Engineer: The target is the flagellar protein FlgN, from Bacillota.
Target sequence: MGDMHLQVDILVEALEKKKVLLEEILDYSKEQSNLLMKEDFNTTSFNNIMSNKQIRIDKLIQIDEGFESAFDRIKSTLKAQPSLYKEAIEKMKQHITEVSDLGVEIQVTEMRNKQRFDLKSQNIKGDVKNFRNQRTAVSSYHNNYNKQKKADQPHFFDSKK
Starting binder sequence: DRYDRYQRRLQRVLLRSMEQMVRALDDFLSDDDDDDDDEVVKLLKKQAIFRSMEAQQKRISRR

In silico complex, binder last:
Amino acid sequence: MGDMHLQVDILVEALEKKKVLLEEILDYSKEQSNLLMKEDFNTTSFNNIMSNKQIRIDKLIQIDEGFESAFDRIKSTLKAQPSLYKEAIEKMKQHITEVSDLGVEIQVTEMRNKQRFDLKSQNIKGDVKNFRNQRTAVSSYHNNYNKQKKADQPHFFDSKK
Amino acid sequence: DRYDRYQRRLQRVLLRSMEQMVRALDDFLSDDDDDDDDEVVKLLKKQAIFRSMEAQQKRISRR
């Protein structure tokens, strides 16, 4: 029985680690948003942040690969004895909700970053058609999807090998 | 573009992670509680919003 409680605790901890990684990715995406709002766009800083985000993405993949197998090992026990594991199940439900909310917020921030990046690239290439399509979509969601700040899309030049 | 590749990779990882969590939550809760069914529905709605935003970005990027 201690072994099953340990396996459940490992799952709860994995969800907590996911939450922390997603919070870091969101913070990095917000830093990229701030860089895109500056008139003098610092591509070196933008690319460094991208590398930090990639490290976090790699860790998320590792956690996700282990999560499904670990959950499969314990799920019938949790279903058979839900009262015995009630606290852990409620923690898992809370963490799942928090991780999903972070995922949506990261996507909203990345969508704004993409739009601002395209606008800066559009000034270089003069592609008015793409700019018009993005502006029409964004303005109708200002209150619901955007919190306070809009972001233009950045451009990215470096890939570290 | 390399930035577009990073965004698509991040979006795929997040969507796959959300799909895992929907399955886990559904397995925890499907037979026991109406409030738990509401949590699964909320999560499915968040997934749908995520997929909608991803699809819009892909249309804009590829065109």
Every structure and every effect on binding given here is computed by a prediction model, not measured in a laboratory.
The first edit is R63L, in the loop at the binder's C-terminus. What does it change?

Analyst: R63 has no steady contact with the target. Computed binding stays level, so the parent sequence is kept. L63 finds no steady partner either, which probably explains why trading charge for a nonpolar side chain matters so little here.

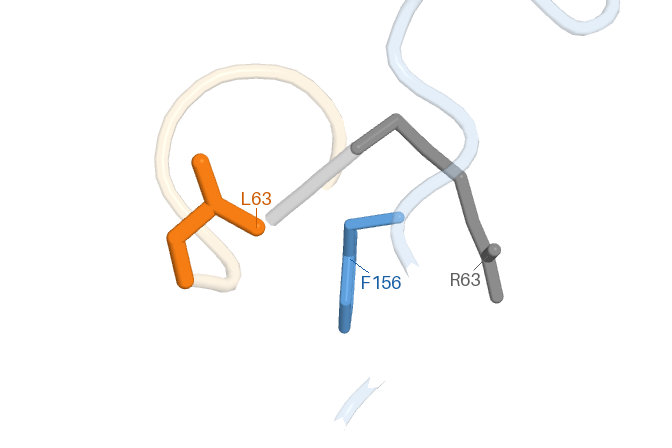
Binder edit R63L, with the old side chain gray, the new one orange and the target's F156 blue. Each close-up shows one of several predicted models, with close polar atoms joined by dashes; the discussion ignores those that don't recur across predictions.

Engineer: Next, L25T in helix 1 comes with L43F and M53R in helix 2. What do those positions do beforehand?

Analyst: L25 packs against the target's K93, L43 makes only slight contact with I96 and S100, and M53 sits on Q107, V108 and M111. The design is less likely to bind, by the model. T25 keeps only a faint touch on I96, F43 and R53 have no steady contact, and the whole pose shifts. Charged R53 may suit M53's partly nonpolar site poorly, but the three edits can't be separated.

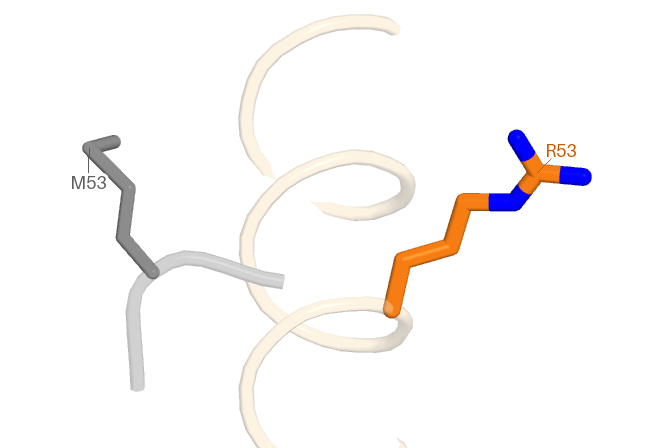
Binder edit M53R, with no target residue close enough to be drawn.

Engineer: From the same parent sequence, what about F28Y in helix 1 with E39W and S61D in helix 2?

Analyst: F28 packs on the target's F71, L78 and M92, while E39 and S61 lightly touch T97 and K114. The trio is predicted neither to boost nor to diminish binding. Y28 stays against F71 and L78, W39 covers K93 and I96 and hydrogen-bonds to T97, and D61 forms a salt bridge with K114. The contacts don't explain why these additions bring no predicted gain.

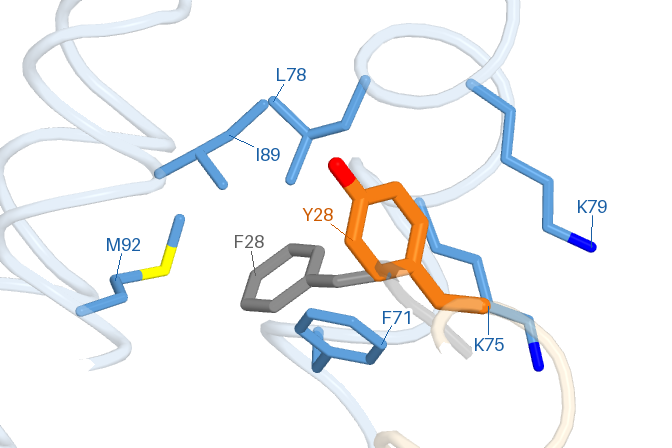
Binder edit F28Y beside the target's F71, K75, L78, K79, I89 and M92.

Engineer: Then D32E in the loop, with D36P and Q56E in helix 2?

Analyst: Only D36 has a firm contact, a salt bridge with the target's K93; Q56 grazes M111 and D32 touches nothing steadily. Computed binding is essentially unchanged. None of the three new residues holds a steady contact, so the D36 salt bridge is perhaps worth little in this design.

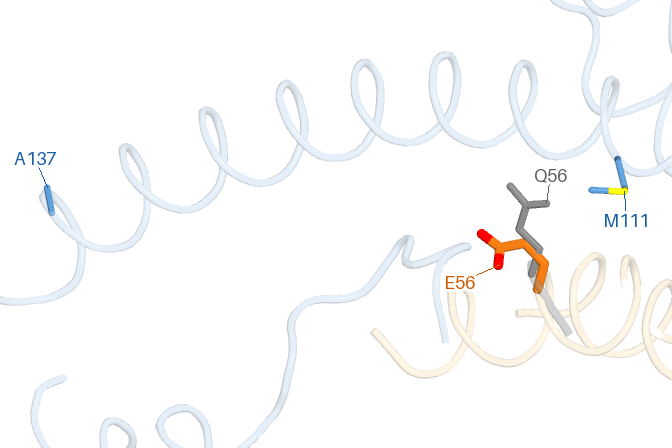
Binder edit Q56E near the target's M111 and A137.

Engineer: Y3L, near the start of helix 1, comes alone. What is at stake?

Analyst: Y3 packs on the target's F46, M50, K114 and F117 and hydrogen-bonds to E110. The model sees no real difference in binding. L3 still covers F46, K114 and F117 but loses M50 and the hydrogen bond. Keeping a nonpolar surface there likely makes up for the lost polar contact.

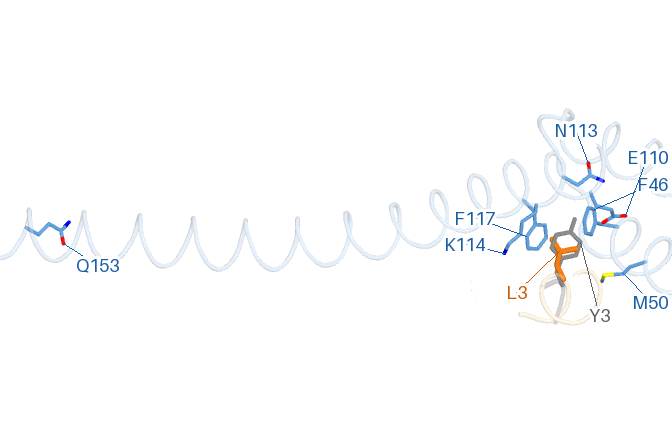
Binder edit Y3L among the target's F46, M50, E110, N113, K114, F117 and Q153.

Engineer: What of V13Y and A24Y in helix 1, together with K46F in helix 2?

Analyst: V13 packs on the target's I57, L60 and I61, and A24 on F67 and F71. K46 packs on S100 and V104 and forms a salt bridge with D101. As a set, the edits are computed to be neutral. Y13 keeps L60 and I61 and hydrogen-bonds to K18 and D64, Y24 holds both phenylalanines, and F46 keeps only V104. The aromatic contacts may offset the lost salt bridge, though the set can't show it.

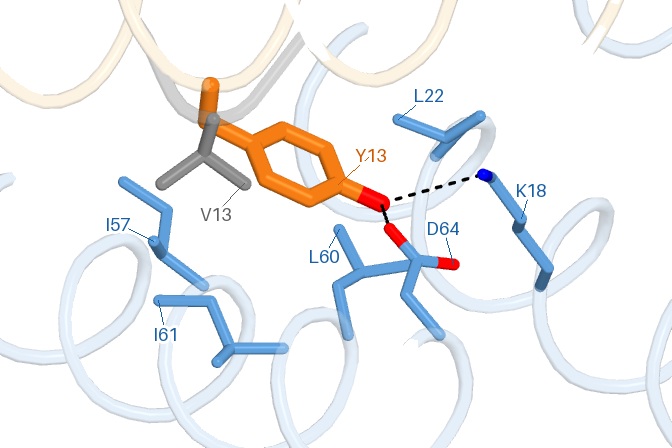
Binder edit V13Y near the target's K18, L22, I57, L60, I61 and D64.

Engineer: Now three edits in helix 1: Q11A, Q20L and D27I. What do the old residues touch?

Analyst: Q11 packs on the target's Q107. Q20 packs on D64 and F67 and hydrogen-bonds to the backbone of D64. D27 packs on F71, pairs with K75 and makes a backbone hydrogen bond to K79. This design is more likely to bind, by the model, and becomes the parent sequence with all three edits. A11 barely reaches Q107, L20 packs on D64, F67 and E68, and I27 on F71 and K79. Nonpolar side chains probably suit the phenylalanines better, but no single edit can be credited.

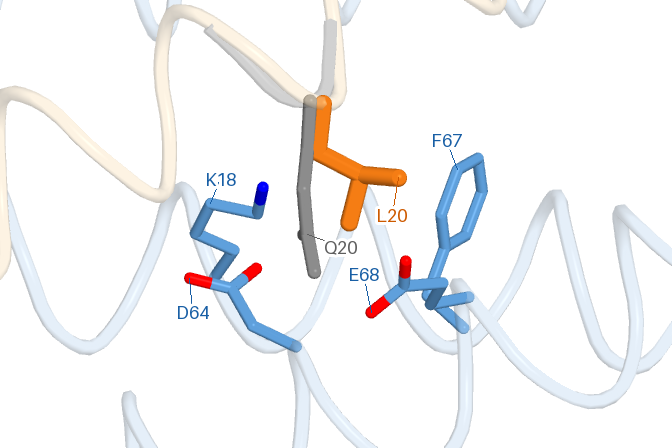
Binder edit Q20L beside the target's K18, D64, F67 and E68.

Engineer: On that new parent sequence, what do L20V, A24K and F28W do, all in helix 1?

Analyst: L20 packs on the target's D64, F67 and E68, A24 on F67 and F71, and F28 on F71, I89, M92, K93 and I96. Computed binding goes down. V20 loses D64, K24 gives up F67 for a salt bridge with D72, and W28 retains only K93. The larger W28 may fit the F28 site badly, but it shares the blame with the other two.

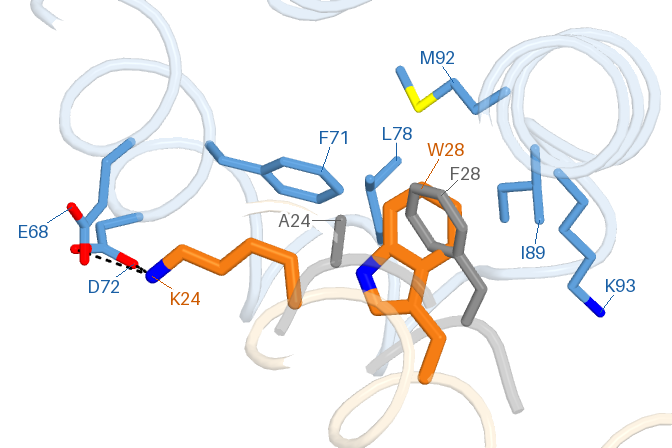
Binder edits F28W and A24K near the target's E68, F71, D72, L78, I89, M92 and K93.

Engineer: And R2M and S17R in helix 1, with D31Y in the loop?

Analyst: R2 packs on the target's M50 and hydrogen-bonds to S51, S17 hydrogen-bonds to K18 and D64, and D31 only grazes K79 and P82. The combination is predicted to diminish binding greatly. M2 barely touches Q54, Y31 packs on P82 and I89, and R17 packs on K18 and V99. R17 also brings its positive charge close to K18, a likely source of repulsion, though the edits aren't tested apart.

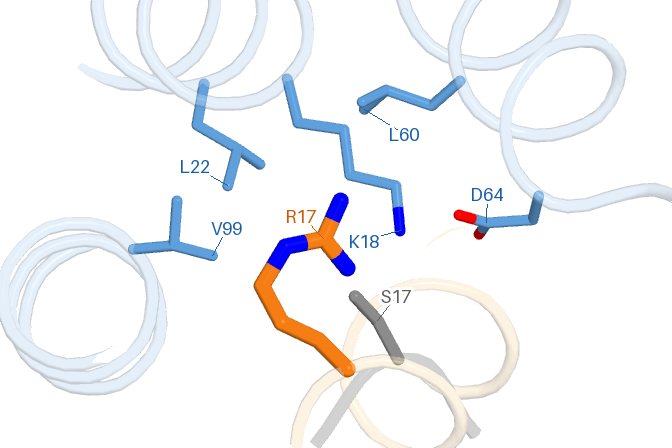
Binder edit S17R beside the target's K18, L22, L60, D64 and V99.

Engineer: A24T is next, on its own in helix 1. Does the site have room?

Analyst: A24 packs on the target's F67 and F71. Binding is computed to be about as favorable as before. T24 keeps both and adds I96, while R23 loses its salt bridge with D72. Threonine is only a little larger than alanine, so a small effect is plausible.

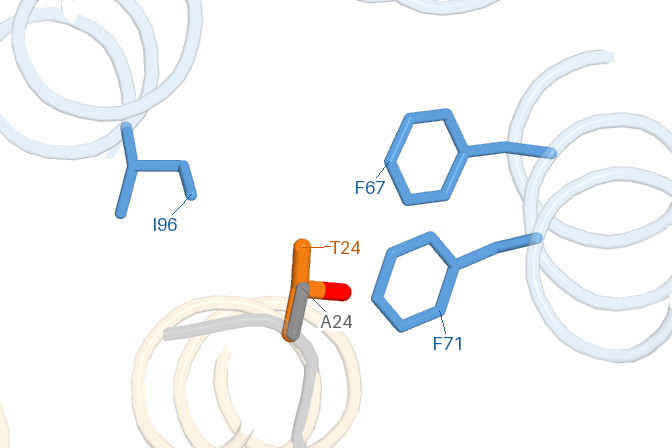
Binder edit A24T near the target's F67, F71 and I96.

Engineer: What about K45R, in helix 2?

Analyst: K45 has no steady contact with the target. Nothing moves in the predicted binding. R45 has none either and carries the same positive charge, so little change is to be expected.

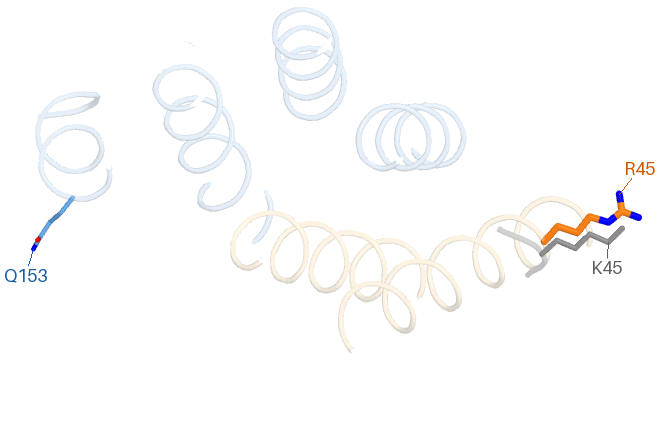
Binder edit K45R, with the target's Q153 drawn.

Engineer: Y6F, in helix 1, removes a hydroxyl. What does Y6 do with it?

Analyst: Y6 packs on the target's M50, K53, Q54, I57 and E110 and hydrogen-bonds to K53 and E110. By the model, the edited design is as likely to bind as its parent sequence. F6 keeps the packing except at E110 and loses both hydrogen bonds. The ring's nonpolar contact probably matters more than those bonds.

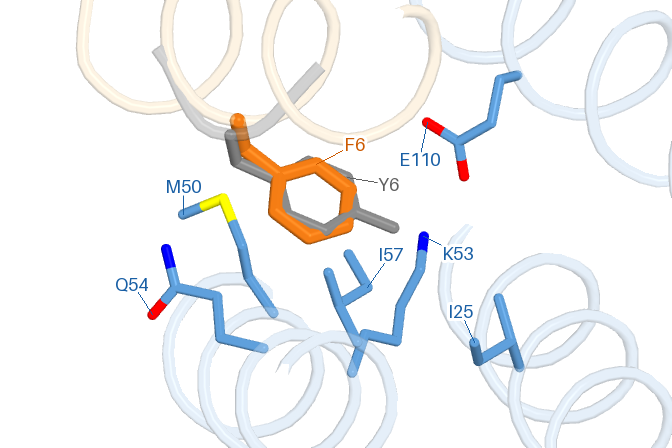
Binder edit Y6F among the target's I25, M50, K53, Q54, I57 and E110.

Engineer: Does Y6L with S17N and A24T, all in helix 1, go differently?

Analyst: The old Y6 has the contacts just described, S17 hydrogen-bonds to the target's K18 and D64, and A24 packs on F67 and F71. Computed binding holds steady. L6 still packs on M50, K53, Q54 and I57, N17 keeps only K18, and T24 trades F67 for I96. Nonpolar L6 likely preserves most of what Y6 offers.

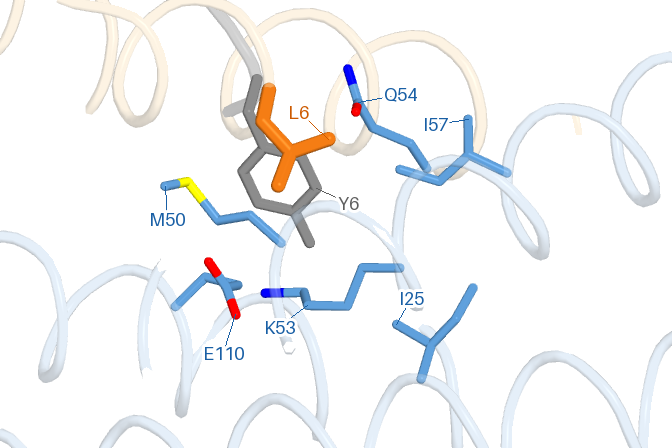
Binder edit Y6L beside the target's I25, M50, K53, Q54, I57 and E110.

Engineer: R2K, at the start of helix 1, keeps the charge. Is that enough?

Analyst: R2 packs on the target's M50 and hydrogen-bonds to S51. The edit is predicted to leave binding where it was. K2 holds M50 but not the hydrogen bond, which is perhaps a minor contributor.

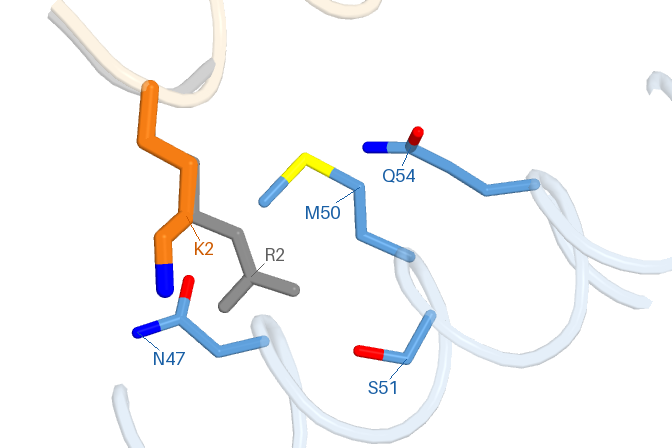
Binder edit R2K near the target's N47, M50, S51 and Q54.

Engineer: And Y6Q with S17N and M21I, again in helix 1?

Analyst: Y6 and S17 start with the same contacts as before, and M21 packs on the target's I96 and V99. This set is computed to be unfavorable. Q6 packs on K53 and I57 and hydrogen-bonds to Q54 and the backbone of M50, N17 keeps K18, and I21 loses V99. Polar Q6 may suit this partly nonpolar site less well than Y, F or L, but M21I could also contribute.

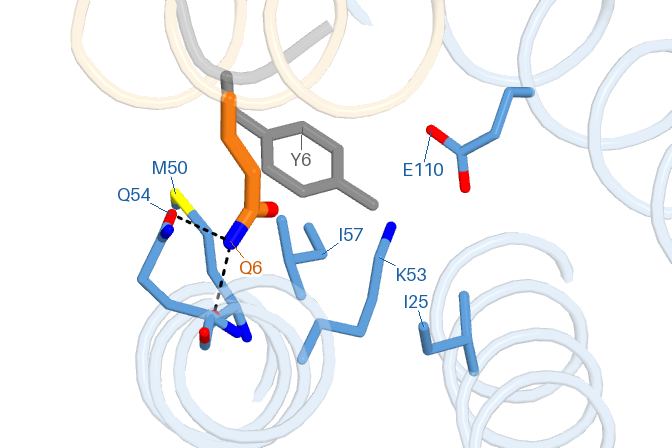
Binder edit Y6Q among the target's I25, M50, K53, Q54, I57 and E110.

Engineer: L25Y comes alone in helix 1. What does L25 touch now?

Analyst: Only faintly, the target's K93 and I96. Computed binding goes up by a wide margin, and L25Y joins the parent sequence. Y25 packs firmly on both residues, and the binder's E39 gains a hydrogen bond to T97. The larger aromatic side chain probably covers this patch better than leucine can.

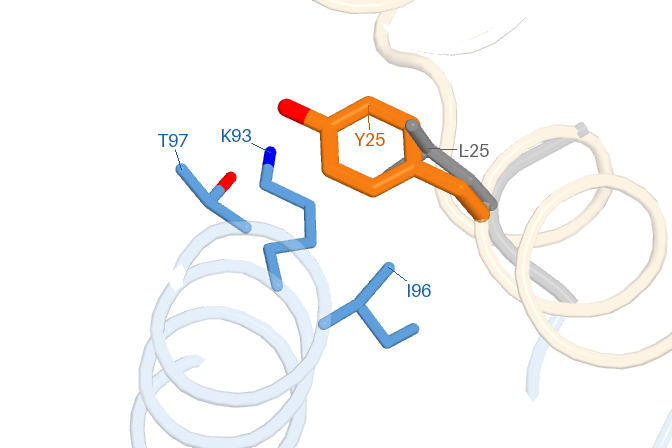
Binder edit L25Y beside the target's K93, I96 and T97.

Engineer: With Y25 in place, what does Y6L do by itself?

Analyst: Y6 still packs on the target's M50, K53, Q54, I57 and E110, with hydrogen bonds to K53 and E110. The model calls it even. L6 loses E110 and both hydrogen bonds but keeps the other four contacts, again suggesting that nonpolar packing is enough here.

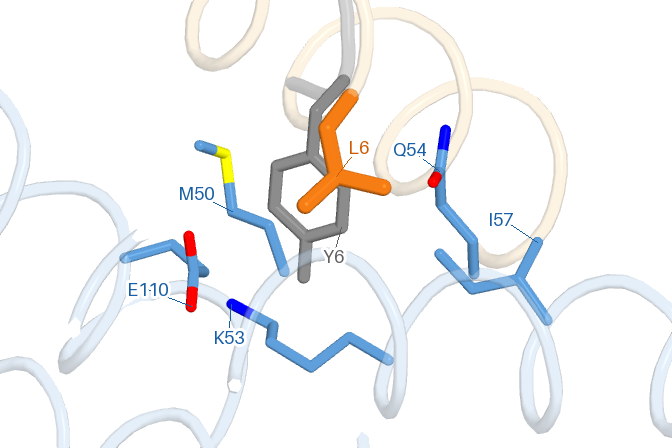
Binder edit Y6L near the target's M50, K53, Q54, I57 and E110.

Engineer: How about M18Q, A24T and F28L, all in helix 1?

Analyst: M18 packs on the target's S100, A24 on F67 and F71, and F28 on F71, L78, I89, M92, K93 and I96. Together they make no notable difference to predicted binding. Q18 hydrogen-bonds to S100, T24 adds I96, and L28 keeps F71, I89 and M92. Leucine is smaller but still nonpolar, which may be why the loss of contact is tolerated.

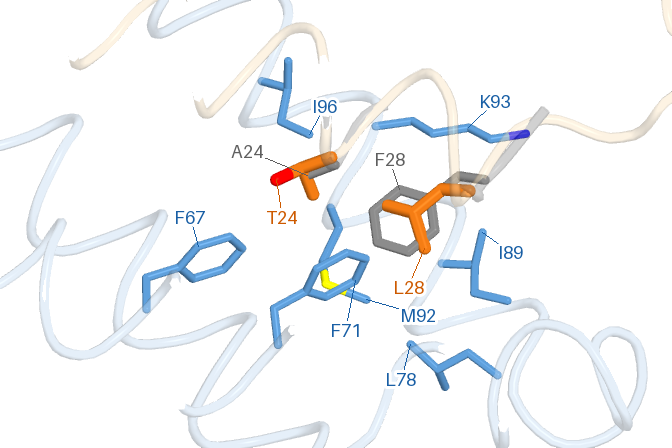
Binder edits F28L and A24T among the target's F67, F71, L78, I89, M92, K93 and I96.

Engineer: Last, Q57F, toward the end of helix 2?

Analyst: In this parent sequence, Q57 has no steady contact with the target. Computed binding doesn't shift appreciably. F57 packs on E110, M111 and K114, and the contacts don't explain why that brings no predicted benefit.

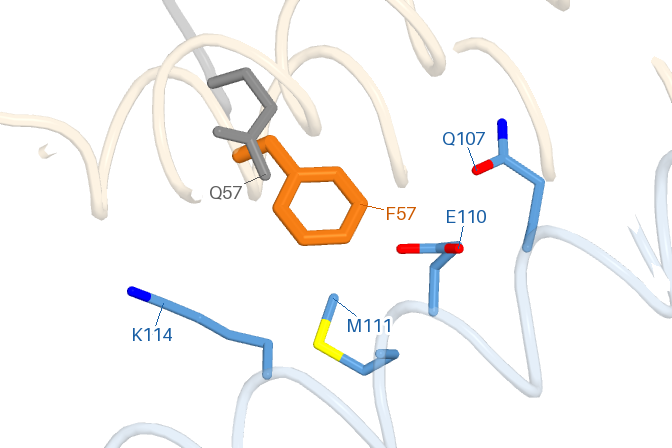
Binder edit Q57F near the target's Q107, E110, M111 and K114.

Engineer: Which design is the overall best?

Analyst: It is the one carrying Q11A, Q20L, D27I and L25Y, computed to bind far better than the start.
Final binder sequence: DRYDRYQRRLARVLLRSMELMVRAYDIFLSDDDDDDDDEVVKLLKKQAIFRSMEAQQKRISRR

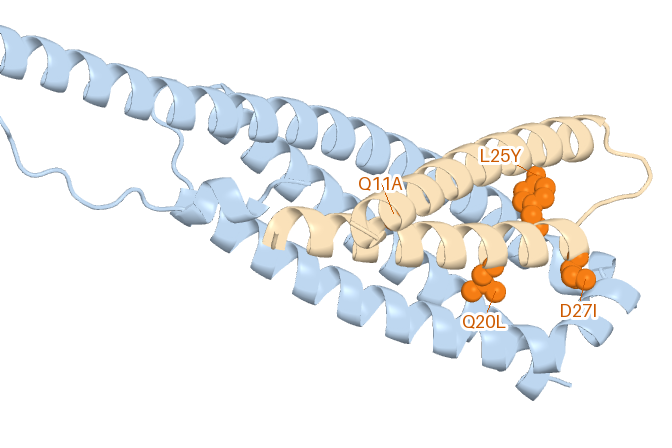
The whole final complex, target pale blue and binder pale orange, with the side chains that differ from the start as orange spheres.

Engineer: So what does this target want from a binder?

Analyst: The predictions favor a helix 1 that lays nonpolar and aromatic side chains along the target. The clearest lesson is position 25, where tyrosine over K93 and I96 gives a large predicted gain on its own. Leucine at 20 and isoleucine at 27, near F67 and F71, arrive in a favorable set with Q11A, so their separate shares are unknown.

Position 6 wants a nonpolar surface against M50 and I57: Y, F and L come out level, while Q appears only in a weaker combination. Position 3 accepts Y or L beside F46 and F117. Position 28 takes F, and Y or L within neutral sets, but W is suspect. Position 24 tolerates T, while K there is doubtful.

Position 17 suits a small polar residue near K18 and D64; a positive charge there is best avoided, though S17R is never tested alone. In helix 2, M53 packs on Q107 and M111, and arginine there looks risky for the same reason. Finally, an added contact isn't a predicted gain in itself: D61 and F57 both make new ones, and neither design improves.